Student: What is the target, and where does the binder sit?

Tutor: It is the UPF0102 protein XU10_C0007G0067, from an unclassified Chloroflexota bacterium. The site is an arginine-rich helix with a neighboring strand and loops. All structures and outcomes here are computed, not measured.

Student: The target sequence is: MGGMNDTSPADRRTLRRRRGDEAEALAARHLTERGWTILATQLRVGRDEVDLLALEPGPPPTIVVVEVRSRSDARYGAQEERVDARKLRCLYRAAAALRIAGRSADGTLLPRGPWRVDLVSVDLAAADGSHDGRPMARVRHLRGLIPP

The starting design, a 94-residue minibinder, is: HRRRRRRRRLARFLERLYARLMRYLASASSSSSSSSAVSFDEEDLAGIDRLPTRRDRRRLRRALRAIKSGGPDAVERADRFLVLAMALLMRLEQ

The predicted pose of the binder on its target:
Amino acid sequence: MGGMNDTSPADRRTLRRRRGDEAEALAARHLTERGWTILATQLRVGRDEVDLLALEPGPPPTIVVVEVRSRSDARYGAQEERVDARKLRCLYRAAAALRIAGRSADGTLLPRGPWRVDLVSVDLAAADGSHDGRPMARVRHLRGLIPP
Amino acid sequence: HRRRRRRRRLARFLERLYARLMRYLASASSSSSSSSAVSFDEEDLAGIDRLPTRRDRRRLRRALRAIKSGGPDAVERADRFLVLAMALLMRLEQ
Repeated sequence: MGGMNDTSPADRRTLRRRRGDEAEALAARHLTERGWTILATQLRVGRDEVDLLALEPGPPPTIVVVEVRSRSDARYGAQEERVDARKLRCLYRAAAALRIAGRSADGTLLPRGPWRVDLVSVDLAAADGSHDGRPMARVRHLRGLIPP
Repeated sequence: HRRRRRRRRLARFLERLYARLMRYLASASSSSSSSSAVSFDEEDLAGIDRLPTRRDRRRLRRALRAIKSGGPDAVERADRFLVLAMALLMRLEQ
């Protein structure tokens, strides 16, 4: 009798992690296709975690903390375009710590210049039928999130 | 010109304030009472008037009063204003 253990809590957690990683990969690809350089992924800054740290081309180049959201079923897009106040505080706190340190956790010096916090929202439901990872999924990029 | 100098002065104020708030928050996380470890000089306090909106000026004043009095919301207000200060600094550098 084969076990019916495909619904274990650990399996659900693994699936969510895979979807989150997929969304981050799609976001990173979206940015690099537009000339951005990915400086770090899943970067830990103290107690905070940054999904992507990237460099938007310039003049001047801008260092951007990118929060990645994934949605399988968007409702008017509002949820995918909102970052709650607590998460936004975490993102700005991480950006602040990196700016003061002048380097990432691996010791790489960060360029001087302007900073920004962005949201990239990836609709995985549109891409779910293709497993190719092509960015046929809707990717929305909200620049310059403002603290409430 | 005059606007560029004002922007630079505001940015330096925000950077100093931001660094002080970071130190305050770091010391608060390591001890139960740390309000006496942080002070703001006259230049920092005068910088409040340079903030672009009345809302921002009010938020900073509330945070500073809470930090100075050691009130129960001092850490939370300092954390929220840290975020505001960094956001303003980022916009000024655009």

Suppose we change binder glutamate 93 to glutamine.

Tutor: Glu93, on the binder's fourth helix, forms a salt bridge with target Arg99 and touches Pro114. The design is a poorer predicted binder, with no reliable placement on the target. Losing that charge pair may matter in this starting context.

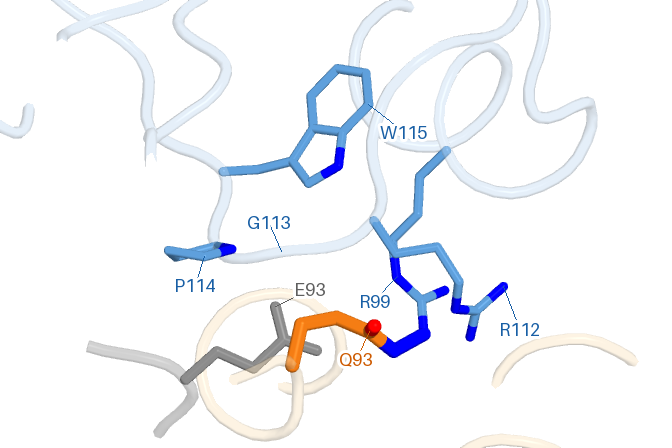
Glutamate 93 to glutamine near target Arg99 and Pro114, with the old side chain gray, the new one orange and target residues blue. Throughout, dashed lines are the polar contacts of just the one model drawn; the text counts only contacts that most of the models share.

Student: What about arginine 80 to tyrosine with glutamate 93 to methionine?

Tutor: Binder Arg80 lies near the like-charged target Arg89, while Glu93 pairs with target Arg99. The modelled interface deteriorates, leaving the pose uncertain. Neither replacement can be blamed separately, and we keep the starting design.

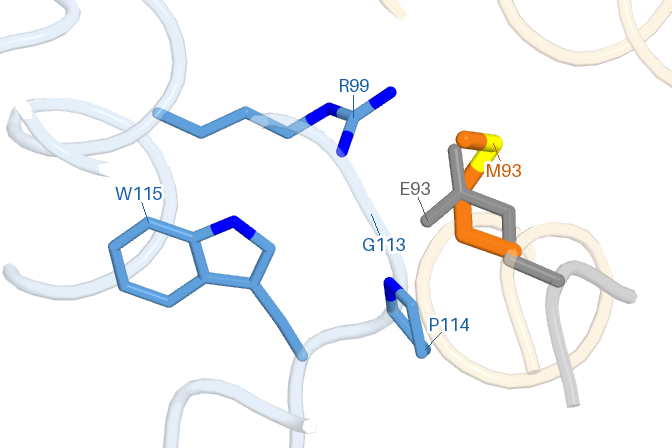
Glutamate 93 to methionine near target Arg99 and Pro114.

Student: And leucine 82 to isoleucine with alanine 87 to serine?

Tutor: Both are on the fourth helix, where Leu82 has no consistent target contact and Ala87 rests against target Tyr92 and Pro147. This is a better predicted binder and becomes the best design so far. Ile82 reaches target Arg93, Ser87 keeps alanine's contacts, and binder Met86 gains target Trp115. Closer packing may explain it, though the replacements share the credit.

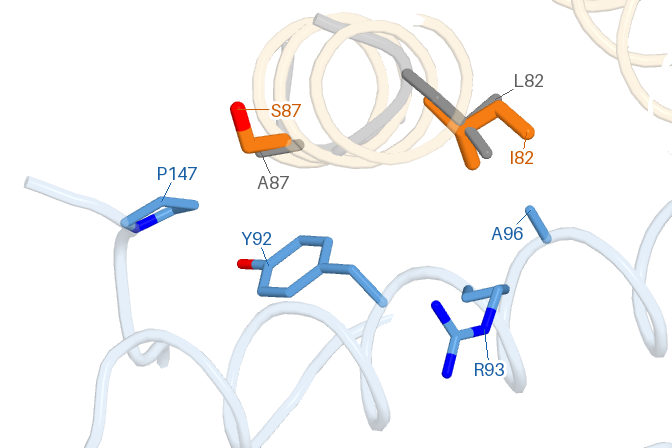
Leucine 82 to isoleucine and alanine 87 to serine, with target Tyr92, Arg93, Ala96 and Pro147.

Student: From there, alanine 19 to phenylalanine?

Tutor: Ala19, on the first helix, just grazes target Ile100. The design is a much poorer predicted binder and finds no dependable pose. There is probably too little room for an aromatic ring.

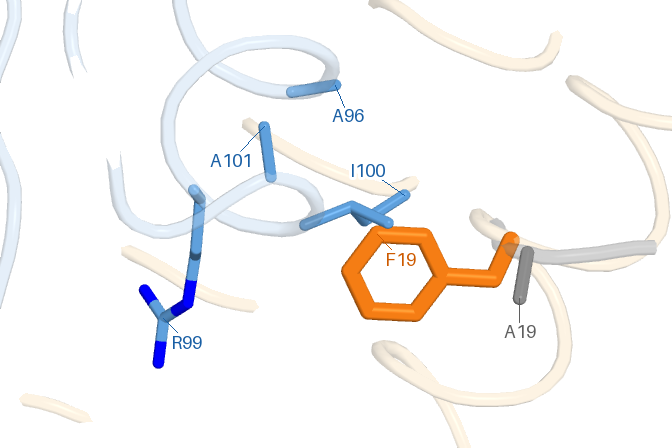
Alanine 19 to phenylalanine, overlaid on the earlier pose near target Ala96 and Ile100.

Student: How about aspartate 79 to glutamate with serine 87 to proline?

Tutor: Asp79 makes a salt bridge with target Arg93, and Ser87 lies against target Tyr92 and Pro147. The modelled interface deteriorates, and the binder's position is unresolved. Proline tends to disrupt helices, making it a plausible but unproven cause.

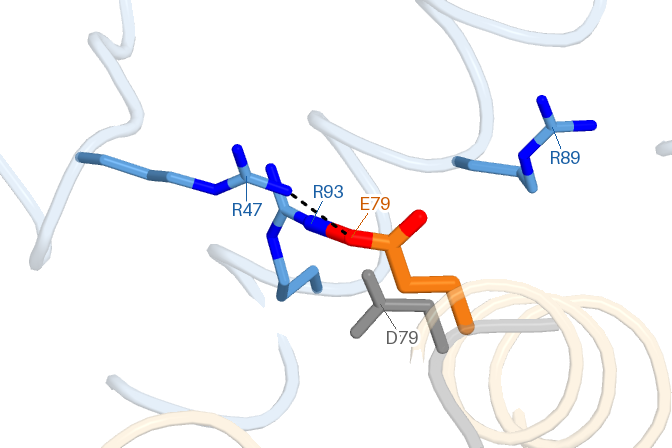
Aspartate 79 to glutamate near target Arg47, Arg89 and Arg93.

Student: What happens with tyrosine 18 to leucine?

Tutor: Tyr18, on the first helix, leans on target Ile100. The modelled interface improves greatly, giving a new best design so far. Leu18 keeps that contact, and binder Met22 gains contacts with target Ala96 and Ile100. A smaller aliphatic side chain may let the helix settle against this hydrophobic patch.

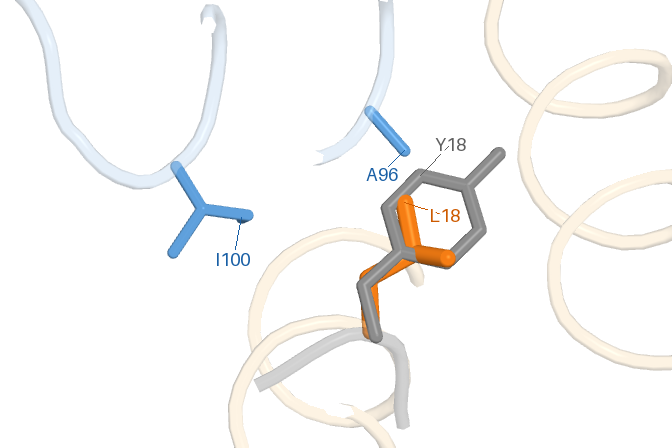
Tyrosine 18 to leucine beside target Ala96 and Ile100.

Student: Next, arginine 59 to isoleucine?

Tutor: Arg59, on the third helix, only brushes target Pro148. Predicted binding is about the same, so we keep arginine. Ile59 makes no lasting contact, and binder Met22 loses target Ile100. The position seems peripheral.

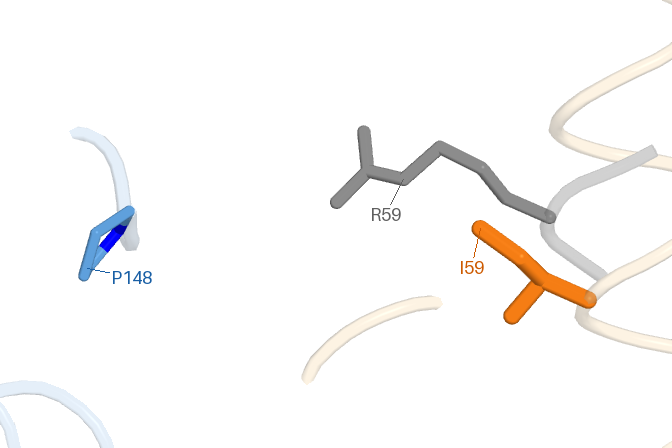
Arginine 59 to isoleucine near target Pro148.

Student: And alanine 19 to valine with isoleucine 82 to valine?

Tutor: Ala19 now packs against target Ile100, while Ile82 skims target Ala96. The modelled interface holds level, and neither replacement is kept. Val19 retains Ile100 and Val82 lightly touches target Arg93 and Ala96, but binder Met22 loses Ala96 and Ile100. Position 19 apparently accepts modest extra bulk.

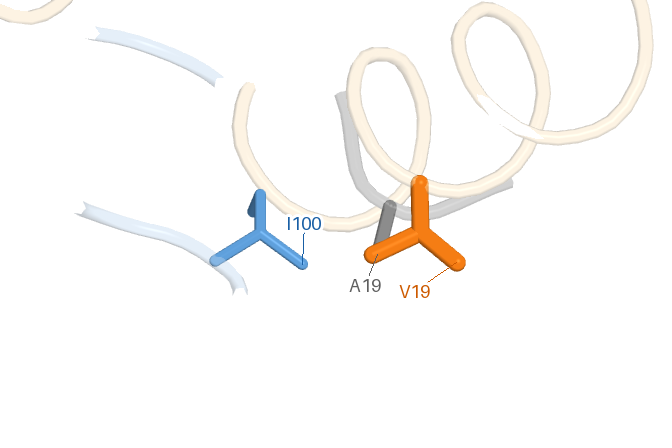
Alanine 19 to valine beside target Ile100.

Student: What about arginine 55 to glutamate with glutamate 93 to glutamine?

Tutor: Arg55, on the third helix, has no regular target partner, while Glu93 meets target Arg99 and Pro114. Predicted binding hardly changes, so neither is adopted. Glu55 also lacks a partner, and Gln93 hydrogen-bonds to Arg99 while keeping Pro114. Glutamine is tolerated this time, perhaps because of the improved background or the accompanying replacement.

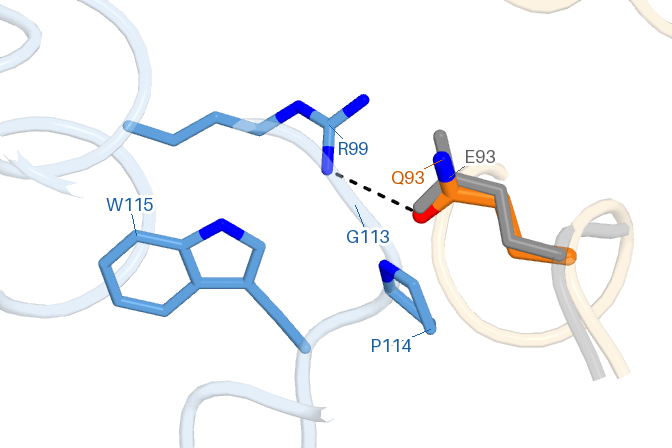
Glutamate 93 to glutamine with target Arg99, Pro114 and Trp115.

Student: Methionine 86 to histidine?

Tutor: Met86 nestles among target Tyr92, Ala95, Ala96, Arg99 and Trp115. The design is a comparable predicted binder, and methionine stays. His86 packs against the first three and hydrogen-bonds to Arg99 and the backbone of Tyr92 and Ala96. These bonds may offset the lost Trp115 contact.

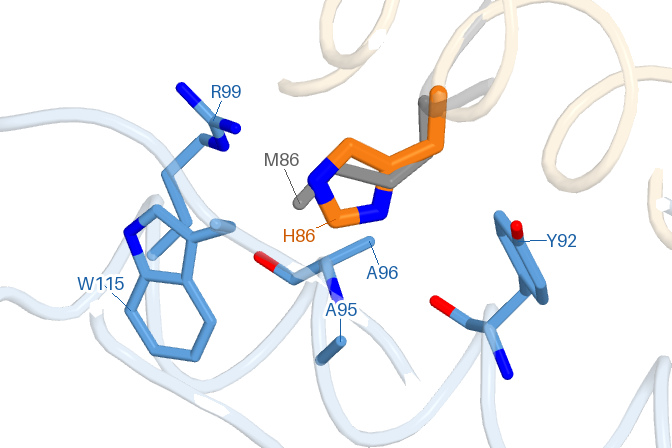
Methionine 86 to histidine among target Tyr92, Ala95, Ala96, Arg99 and Trp115.

Student: Aspartate 79 to leucine?

Tutor: Asp79 pairs with target Arg93. The modelled interface fares about the same, so this is not carried forward. Leu79 lies against that arginine, suggesting that packing can stand in for the salt bridge.

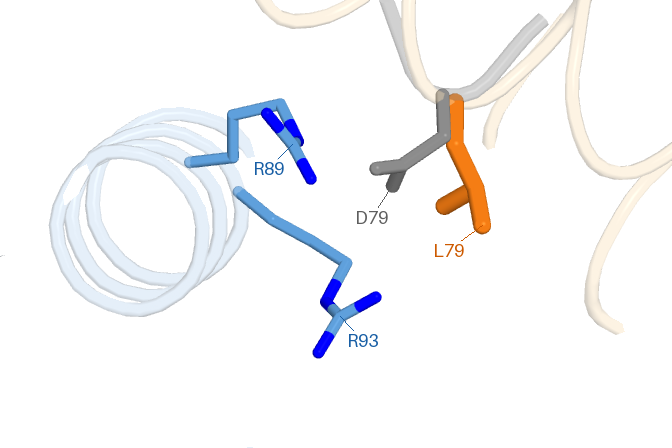
Aspartate 79 to leucine near target Arg89 and Arg93.

Student: How about glutamate 15 to phenylalanine with glutamate 93 to phenylalanine?

Tutor: Glu15, on the first helix, and Glu93 each form a salt bridge with target Arg99. The result is a poorer predicted binder. Phe15 rests on target Arg99 and Ile100, and Phe93 on target Gly113 and Pro114. That packing probably cannot repay the loss of both acidic partners.

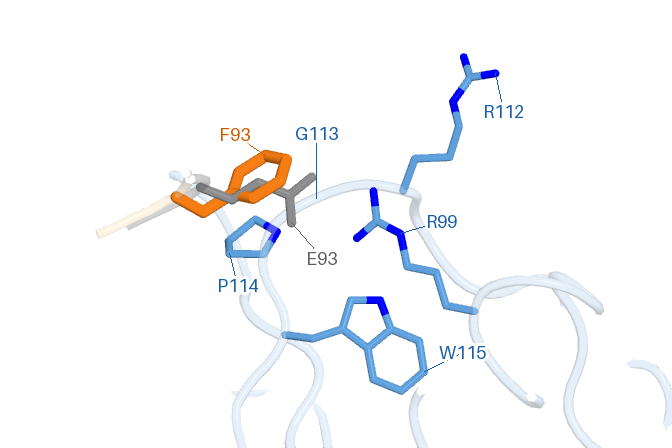
Glutamate 93 to phenylalanine near target Arg99, Gly113 and Pro114.

Student: And arginine 80 to glutamate with glutamate 93 to threonine?

Tutor: Arg80 sits near target Arg89, and Glu93 contacts target Arg99 and Pro114. Predicted binding is essentially unchanged, and we keep neither. Glu80 finds no stable partner, while Thr93 only grazes target Arg99, Pro114 and Trp115. Relieved repulsion might balance the lost bridge, or binder Glu15 may suffice for Arg99.

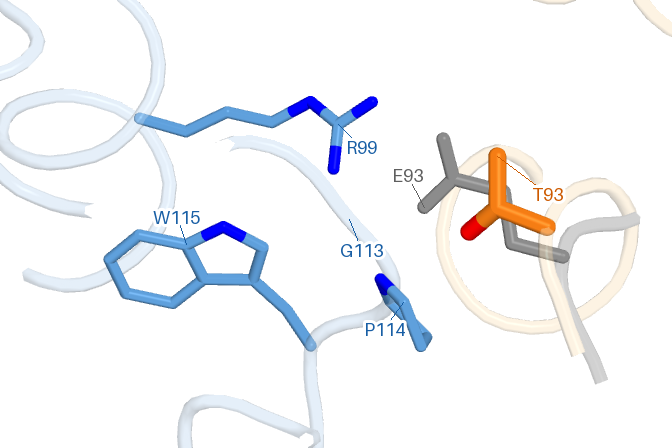
Glutamate 93 to threonine near target Arg99, Pro114 and Trp115.

Student: Leucine 18 to valine?

Tutor: Leu18 touches target Ile100. This is a similar predicted binder, so leucine remains. Val18 keeps the contact, although binder Met22 and Met86 lose some packing and binder Glu93 gains a hydrogen bond to the target's Trp115 backbone. Either aliphatic residue seems to fit.

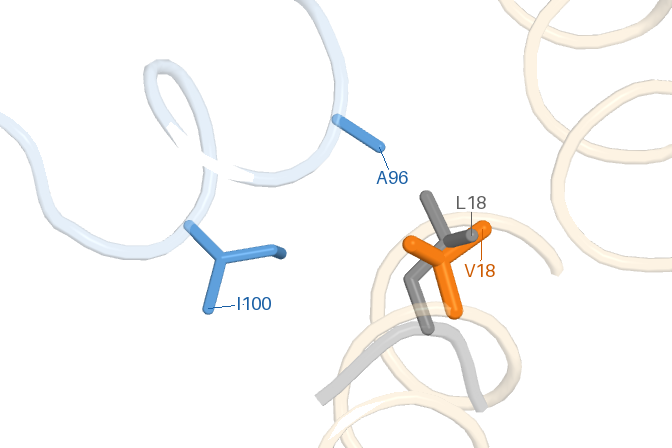
Leucine 18 to valine beside target Ala96 and Ile100.

Student: Glutamate 93 to aspartate?

Tutor: Glu93 bridges to target Arg99 and rests on Pro114. The modelled interface is no better or worse, so glutamate stays. Asp93 preserves both contacts while packing shifts elsewhere, suggesting that the shorter acid reaches far enough.

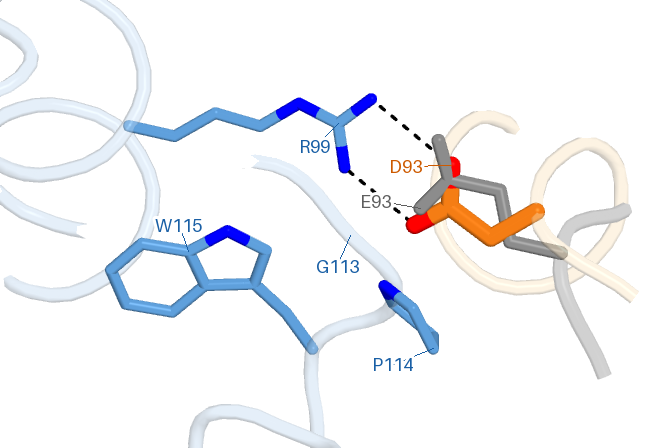
Glutamate 93 to aspartate with target Arg99 and Pro114.

Student: Methionine 86 to lysine?

Tutor: Met86 fills the space by target Tyr92, Ala95, Ala96, Arg99 and Trp115. The modelled interface deteriorates sharply, with no trustworthy pose. Histidine was tolerated, so the likely problem is burying a full positive charge beside Arg99.

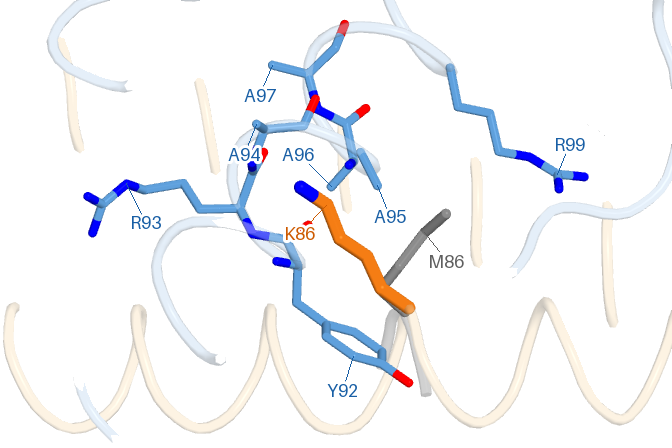
Methionine 86 to lysine, overlaid on the earlier pose near target Tyr92, Ala96 and Arg99.

Student: What about aspartate 79 to glutamate with leucine 89 to isoleucine?

Tutor: Asp79 pairs with target Arg93, and Leu89, also on the fourth helix, packs against target Arg99. This design is a better predicted binder, and both replacements are kept. Glu79 bridges to target Arg47 as well as Arg93, while Ile89 makes only faint contact with Arg99. Glutamate's longer reach may be responsible, though it is never tested alone. The result also strengthens the suspicion against proline in the earlier pair.

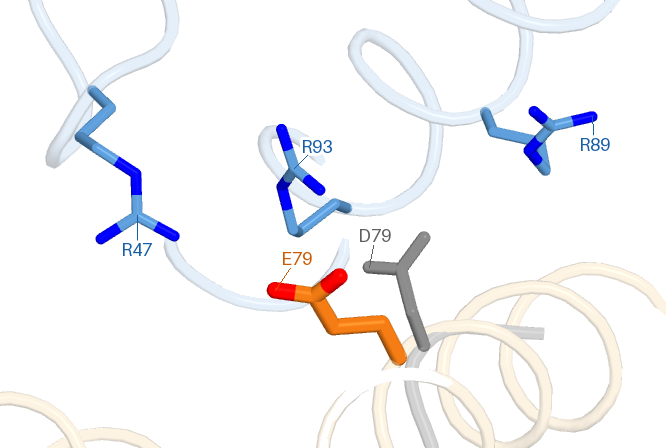
Aspartate 79 to glutamate with target Arg47, Arg89 and Arg93.

Student: Which design is best overall?

Tutor: That last one, a far better predicted binder than the start, with a confidently modelled interface. It carries Leu18, Glu79, Ile82, Ser87 and Ile89.

Its sequence is: HRRRRRRRRLARFLERLLARLMRYLASASSSSSSSSAVSFDEEDLAGIDRLPTRRDRRRLRRALRAIKSGGPDAVERAERFIVLAMSLIMRLEQ

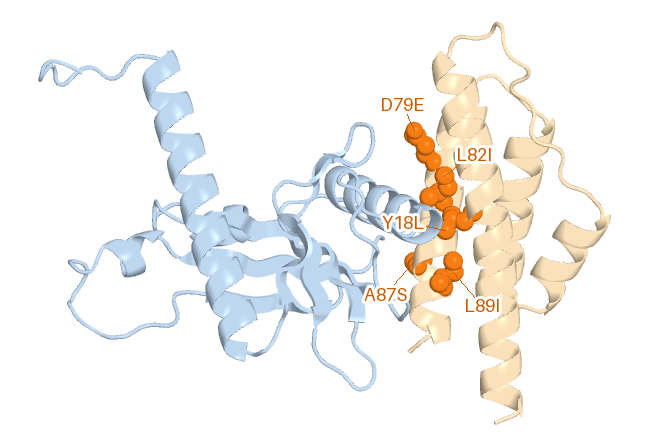
The final complex, with the target pale blue, the binder pale orange and side chains that differ from the start as orange spheres.

Student: So what does this target want from a binder?

Tutor: The predictions favor hydrophobic packing flanked by acidic side chains. On the binder's first helix, they favor leucine or valine at 18 and a small residue at 19, which with Met22 cover target Ala96, Ala97 and Ile100. On the fourth, Val83, Met86, Ser87 and Met90 surround target Tyr92, with Met90 reaching the strand from Trp115 to Val117. Positions 22, 83 and 90 are never varied, so their preferences are unknown.

Binder Glu79 suits target Arg47 and Arg93, while binder Glu15 and Glu93 suit target Arg99, although positions 79 and 93 can each tolerate a neutral residue in some designs. The predictions argue against a bulky ring at 19, lysine at 86, probably proline at 87, and replacing both of Arg99's acidic partners with phenylalanine.